Substitutions in a nanobody against a bacterial flavin reductase family protein

The target, a flavin reductase family protein: MQLDPKNELSEELRRTMRLWATGVTVVTTQFGQRRSGMTVSAFTSISLEPPRVLVLLQKESVTCRLIRKSRIFAVSILGEGQEAISRQFAGLTALPEGADRFNGVRFVSHSTGSPVLADALAWMDCRVLRVINAGTHYMISGEVLATGRKESRSRPLVYQNRKYWRLAHSEPEI

The starting nanobody: QVQLVETGGGLVQPGGSLRLSCTASGFTFSAYVITWYRQAPGKQRELVAVISDMGDETNYTDSVRGRFTISRDNTKNMVYLQMNSLKPEDTAVYYCNVFESESWGQGTQVTVSS

The site on the target combines a loop carrying Leu92 and Ala94, a stretch from Gln58 to Val62, and several arginines, including Arg34, Arg87, Arg101 and Arg162. The binder meets it with all three CDR loops and some framework. Numbering runs sequentially along each chain, without an antibody scheme. Every structure and binding change here is computed, and none is measured in the lab. Each mutant is built on and compared with the template, the best design so far.

1. Does A31L improve binding over the starting template? Prediction: yes, binding improves. In CDR1, the binder's Ala31 only grazes target Gln58. Leu31 makes a backbone hydrogen bond to Gln58 and rests against target Thr136, while binder Tyr32 gains contact with target Glu60. The larger nonpolar side chain probably seats the loop better, although binder Glu100 gives up some contacts. This mutant becomes the template.

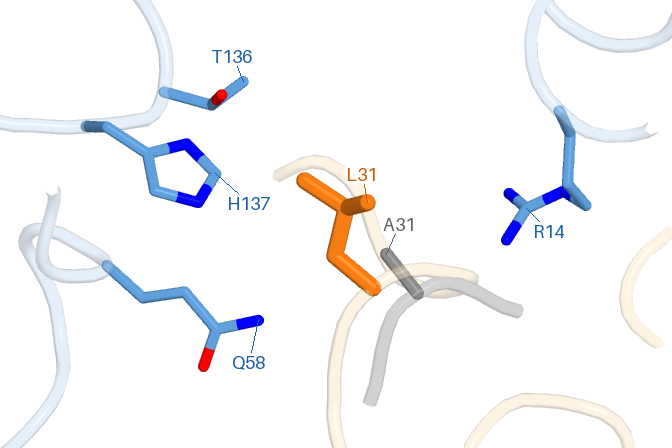
A31L near target Arg14, Gln58, Thr136 and His137, with the old side chain gray, the new one orange and target residues blue. Dashes in these pictures mark polar contacts in a single prediction; the text follows the consensus of the predictions, so the two can differ.

2. Would L31K+D53E+F99S bind less well than the template? Prediction: yes, far less well. The mutant changes Leu31, the CDR2 salt bridge from Asp53 to target Arg162, and the CDR3 ring of Phe99, which lies against target Ala90, Gly91 and Arg101. No reliable pose emerges, and this mutant alone cannot separate the three effects.

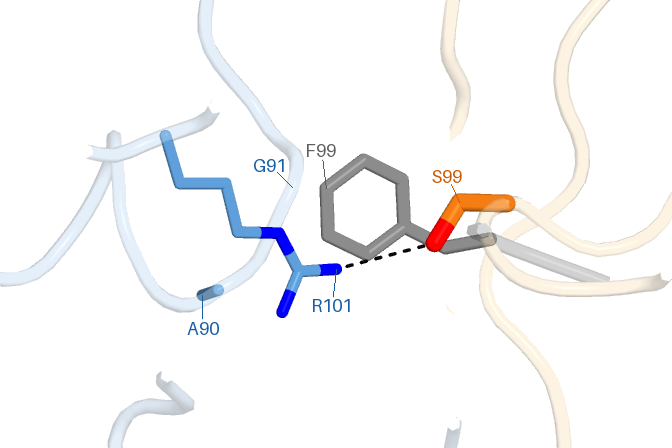
F99S beside target Ala90, Gly91 and Arg101.

3. True or false: D53E+M54A+F99S costs the binder some binding. Prediction: false; binding is about the same. Glu53 finds no steady partner, and Ala54 largely loses the methionine's contacts with target Arg14 and Arg162. Ser99 hydrogen-bonds to target Arg101, which may compensate. Since two substitutions are shared with mutant 2, suspicion there falls on Lys31, a positive charge facing an arginine-rich site. The template stays.

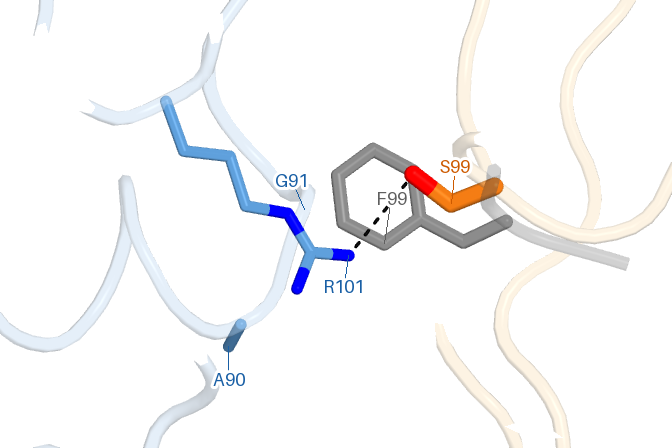
F99S with target Ala90, Gly91 and Arg101.

4. Is L31V+Y32W+E100I better than the template, worse or the same? Prediction: much worse, with no dependable pose. Two CDR1 residues touching target Gln58 change size, and in CDR3, isoleucine cannot make Glu100's salt bridge to target Arg101. Any of these could contribute.

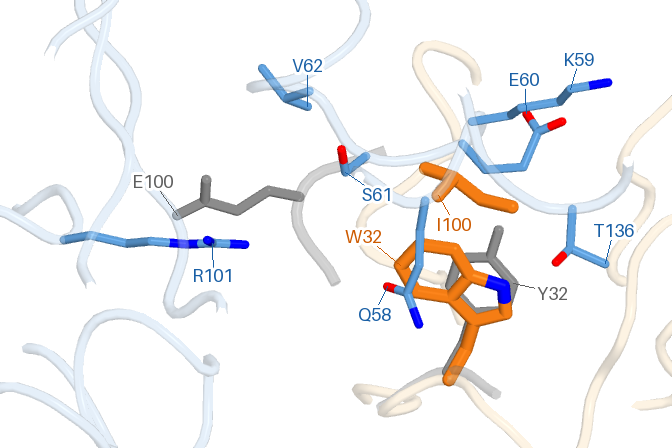
E100I and Y32W, laid onto the template's pose, near target Gln58, Glu60, Val62 and Arg101.

5. Does the binder bind better with N59H? Prediction: no, far worse. Asn59, in CDR2, hydrogen-bonds to the backbone of target Leu92. With histidine, the binder has no convincing placement. A backbone partner has little freedom to adjust, so the bulkier ring may be unable to reproduce the amide's geometry.

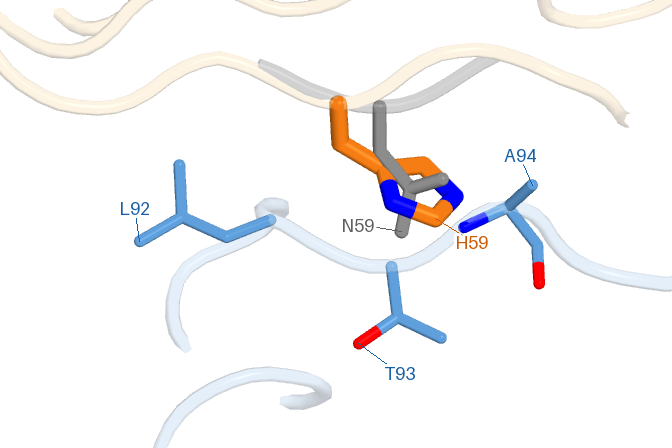
N59H beside target Leu92, Thr93 and Ala94.

6. Is binding lost with V33F? Prediction: yes, it declines sharply. Val33, in CDR1, sits against target Leu92. Phenylalanine is also hydrophobic, yet it yields no reliable pose, which suggests that this spot has too little room for a ring.

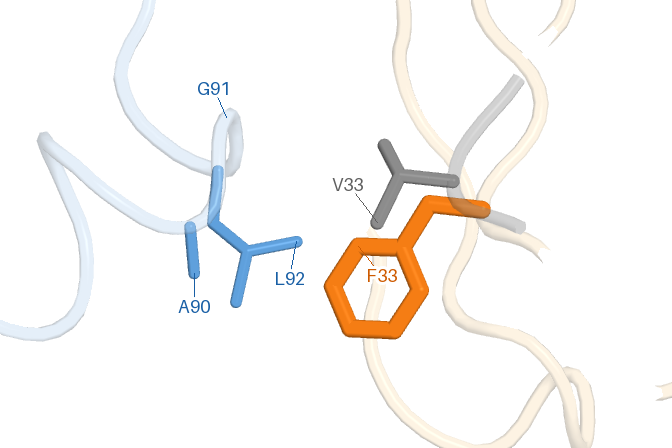
V33F beside target Ala90, Gly91 and Leu92.

7. Compared with the template, has D53S improved binding? Prediction: no, binding has declined. The binder's Asp53 forms a salt bridge with target Arg162, whereas Ser53 holds no steady contact. Glu53 also lacks the bridge in mutant 3, so either its retained negative charge or the accompanying substitutions may cushion the loss there.

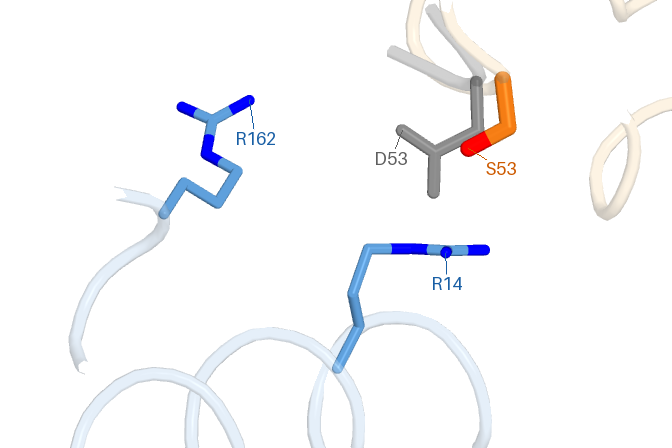
D53S near target Arg14 and Arg162.

8. Would L31Y+Y32N+V33Y bind less well than the template? Prediction: yes, by a wide margin, and no pose is trustworthy. This rewrites the CDR1 residues that meet target Thr136, Gln58, Glu60 and Leu92. A ring at binder position 33 echoes mutant 6, but the other two substitutions may share the blame.

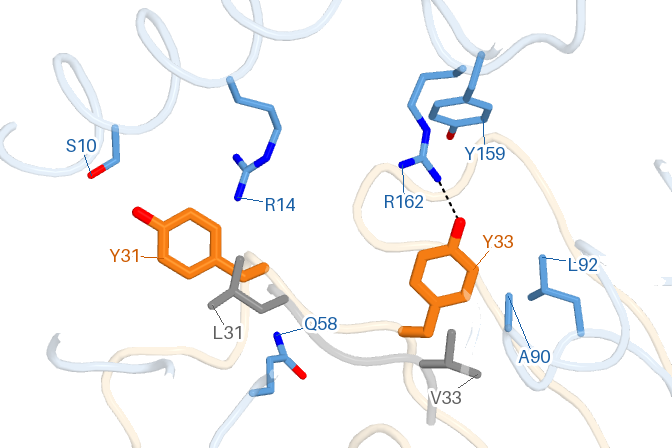
L31Y and V33Y near target Arg14, Gln58, Ala90 and Leu92.

9. True or false: D56T costs the binder some binding. Prediction: true, and the loss is large. Asp56 is the second CDR2 carboxylate paired with target Arg162, and neutral Thr56 scarcely reaches that arginine. Its charge appears important even with the binder's Asp53 still present.

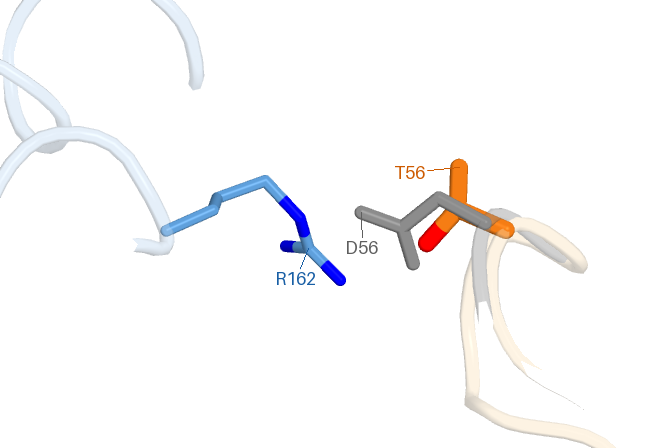
D56T beside target Arg162.

10. Is S30P+V33P+E100S better, worse or the same? Prediction: far worse, without a credible pose. The binder's Ser30 only brushes target Arg14, but two prolines may distort CDR1, one of them replacing the valine against target Leu92. Ser100 also removes the charge paired with target Arg101. The individual costs are unknown.

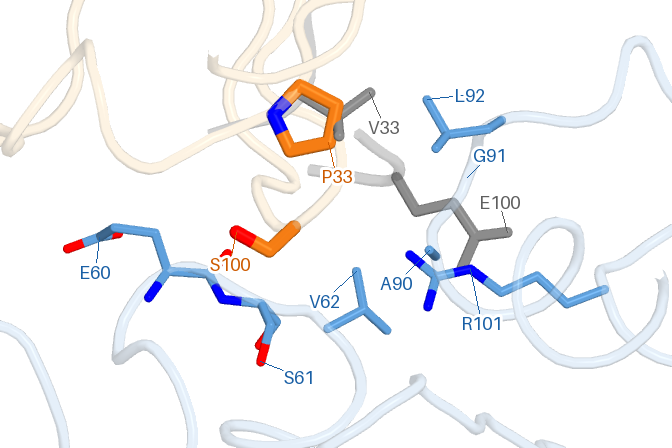
E100S and V33P, laid onto the template's pose, near target Val62, Leu92 and Arg101.

11. Does the binder bind better with N59Q? Prediction: no, much worse. Glutamine keeps the amide and adds just one methylene, yet the hydrogen bond to the backbone of target Leu92 disappears, leaving only a glancing touch. A new contact between binder Thr28 and target Thr136 does not make up for it. As with histidine, exact reach seems to matter.

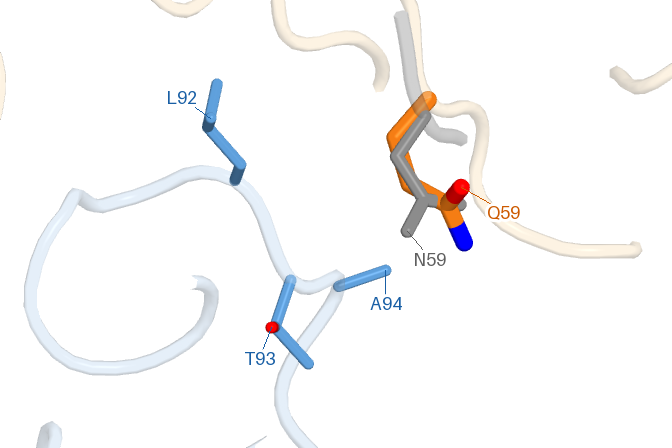
N59Q beside target Leu92, Thr93 and Ala94.

12. Is binding lost with Y32K? Prediction: no, it is gained. Tyr32 lies against target Gln58 and Glu60, while Lys32 hydrogen-bonds to Gln58. In CDR3, Phe99 and Glu100 gain contact with target Met38, and Glu100 with target Ser61. However, binder Leu31 loses its hold on Gln58 and Thr136, and binder Val2 leaves Glu60, so the contacts only partly explain the gain. This mutant becomes the template.

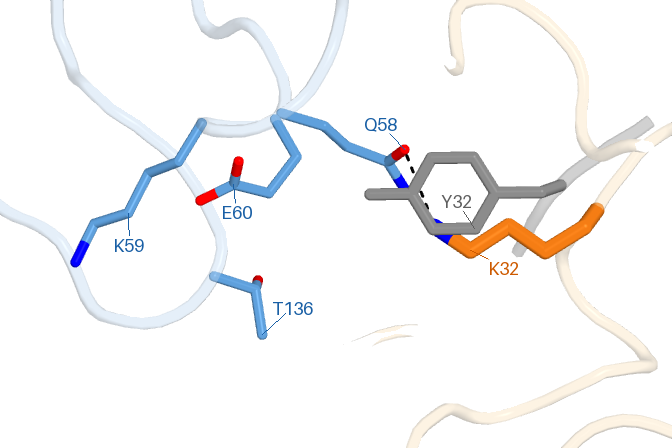
Y32K near target Gln58, Lys59, Glu60 and Thr136.

13. Has I51V+N59Y+E100D improved binding over the template? Prediction: no, binding has fallen steeply, and no reliable pose remains. Ile51, in CDR2, hardly meets target Leu92. The binder's Glu100 is bridged to target Arg101 and hydrogen-bonded to target Val62 and Thr63, so shortening it could matter. Given mutants 5 and 11, though, replacing Asn59 is the leading suspect.

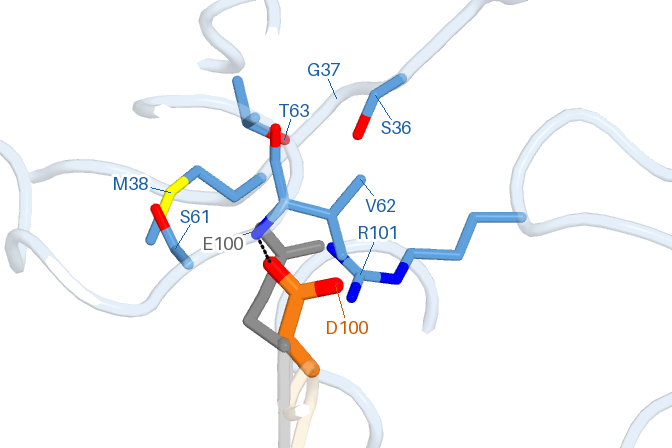
E100D near target Met38, Ser61, Val62, Thr63 and Arg101.

14. Would K32Y+F99G+S101G bind less well than the template? Prediction: no, it would bind better. The restored Tyr32 lies against target Gln58 and Glu60 and hydrogen-bonds to the Glu60 backbone, and binder Leu31 and Val2 recover their contacts. Gly99 gives up the ring's packing and only grazes target Arg101, while binder Gly101, like the serine before it, just brushes target Val62. Restoring tyrosine alone would recreate mutant 1, so the advance appears to require one or both glycines, perhaps because they let CDR3 settle with less strain. This mutant becomes the template.

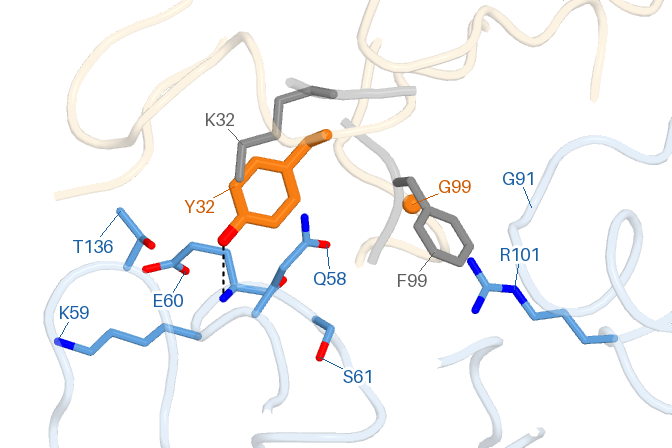
K32Y and F99G near target Gln58, Glu60, Gly91 and Arg101.

15. True or false: E100R costs the binder some binding. Prediction: true, binding is lost. In this template, the binder's Glu100 hydrogen-bonds to target Ser36 and forms a salt bridge with target Arg101. Arg100 does neither and lies close to target Arg65, probably trading attraction for repulsion. Binder Glu102 also loses contact with target Val62.

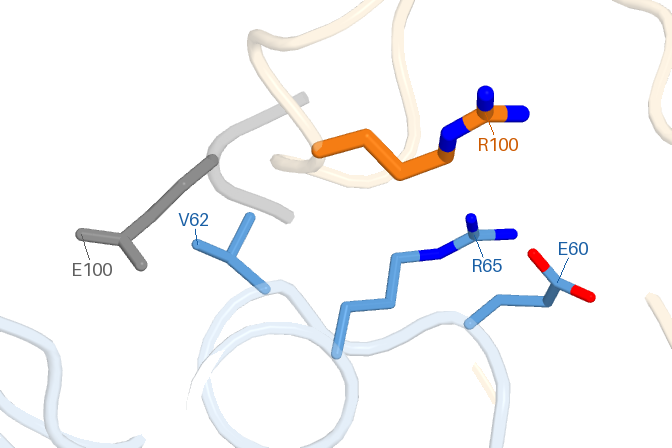
E100R near target Glu60, Val62 and Arg65, with the template laid onto the mutant's pose.

16. Is D53Y+N59V+G101M better, worse or the same? Prediction: much worse. Tyr53 loses the salt bridge to target Arg162, and Val59 loses the hydrogen bond to target Leu92. The binder's Met101 gains contact with target Glu60 and a backbone hydrogen bond with target Arg65. The two CDR2 losses probably outweigh these additions, though none of the substitutions is tested alone.

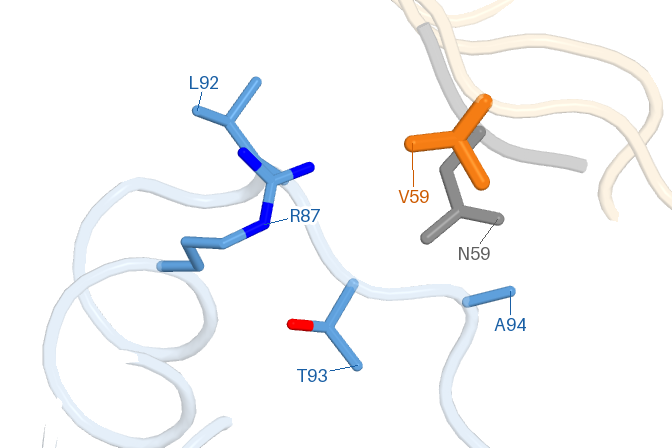
N59V near target Arg87, Leu92, Thr93 and Ala94.

17. Does the binder bind better with E100D? Prediction: no, about the same. Asp100 drops the hydrogen bond to target Ser36, but keeps the salt bridge to target Arg101 and rests against target Val62. Charge seems to count for more than length here. This also points toward Tyr59 as the trouble in mutant 13, although the templates differ. The template stays.

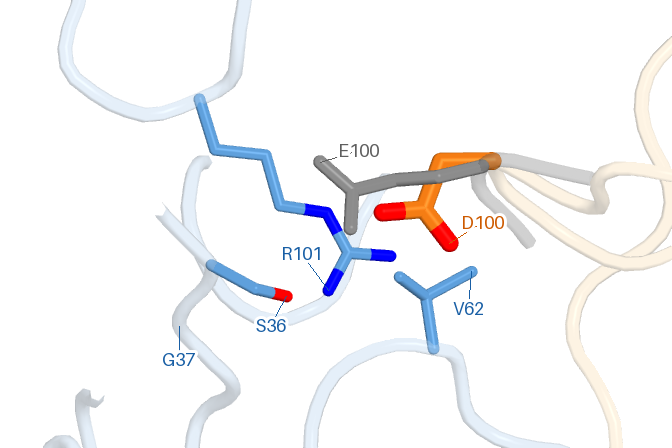
E100D near target Ser36, Gly37, Val62 and Arg101.

The best design overall is mutant 14, which carries A31L+F99G+S101G relative to the start. It is predicted to bind far better than the starting nanobody, and its modelled interface is confident.

Its sequence: QVQLVETGGGLVQPGGSLRLSCTASGFTFSLYVITWYRQAPGKQRELVAVISDMGDETNYTDSVRGRFTISRDNTKNMVYLQMNSLKPEDTAVYYCNVGEGESWGQGTQVTVSS

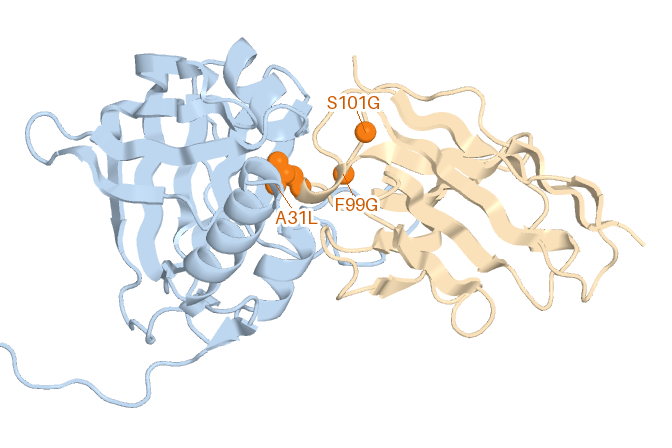
The whole final complex, with the target pale blue, the binder pale orange and side chains that differ from the start as orange spheres.

What does this target want from a binder? The predictions favor acidic side chains facing its arginines: binder Asp53 and Asp56 for Arg162, and glutamate or aspartate at binder position 100 for Arg101. Binder Glu57 and Glu102 also pair with target Arg87 and Arg34, although neither is varied here.

Around target Leu92, the predictions favor a precise fit, with compact Val33 against its side chain and Asn59 bonded to its backbone. Near target Gln58, they favor leucine over alanine at binder position 31, with tyrosine or lysine workable at 32. CDR3 does not appear to need a ring at 99, and the best design has glycine at both 99 and 101.

The changes to avoid, on these predictions, are an aromatic ring at binder position 33, replacing Asn59 even with glutamine, removing the negative charge at 53 or 56, and placing a positive charge at 100.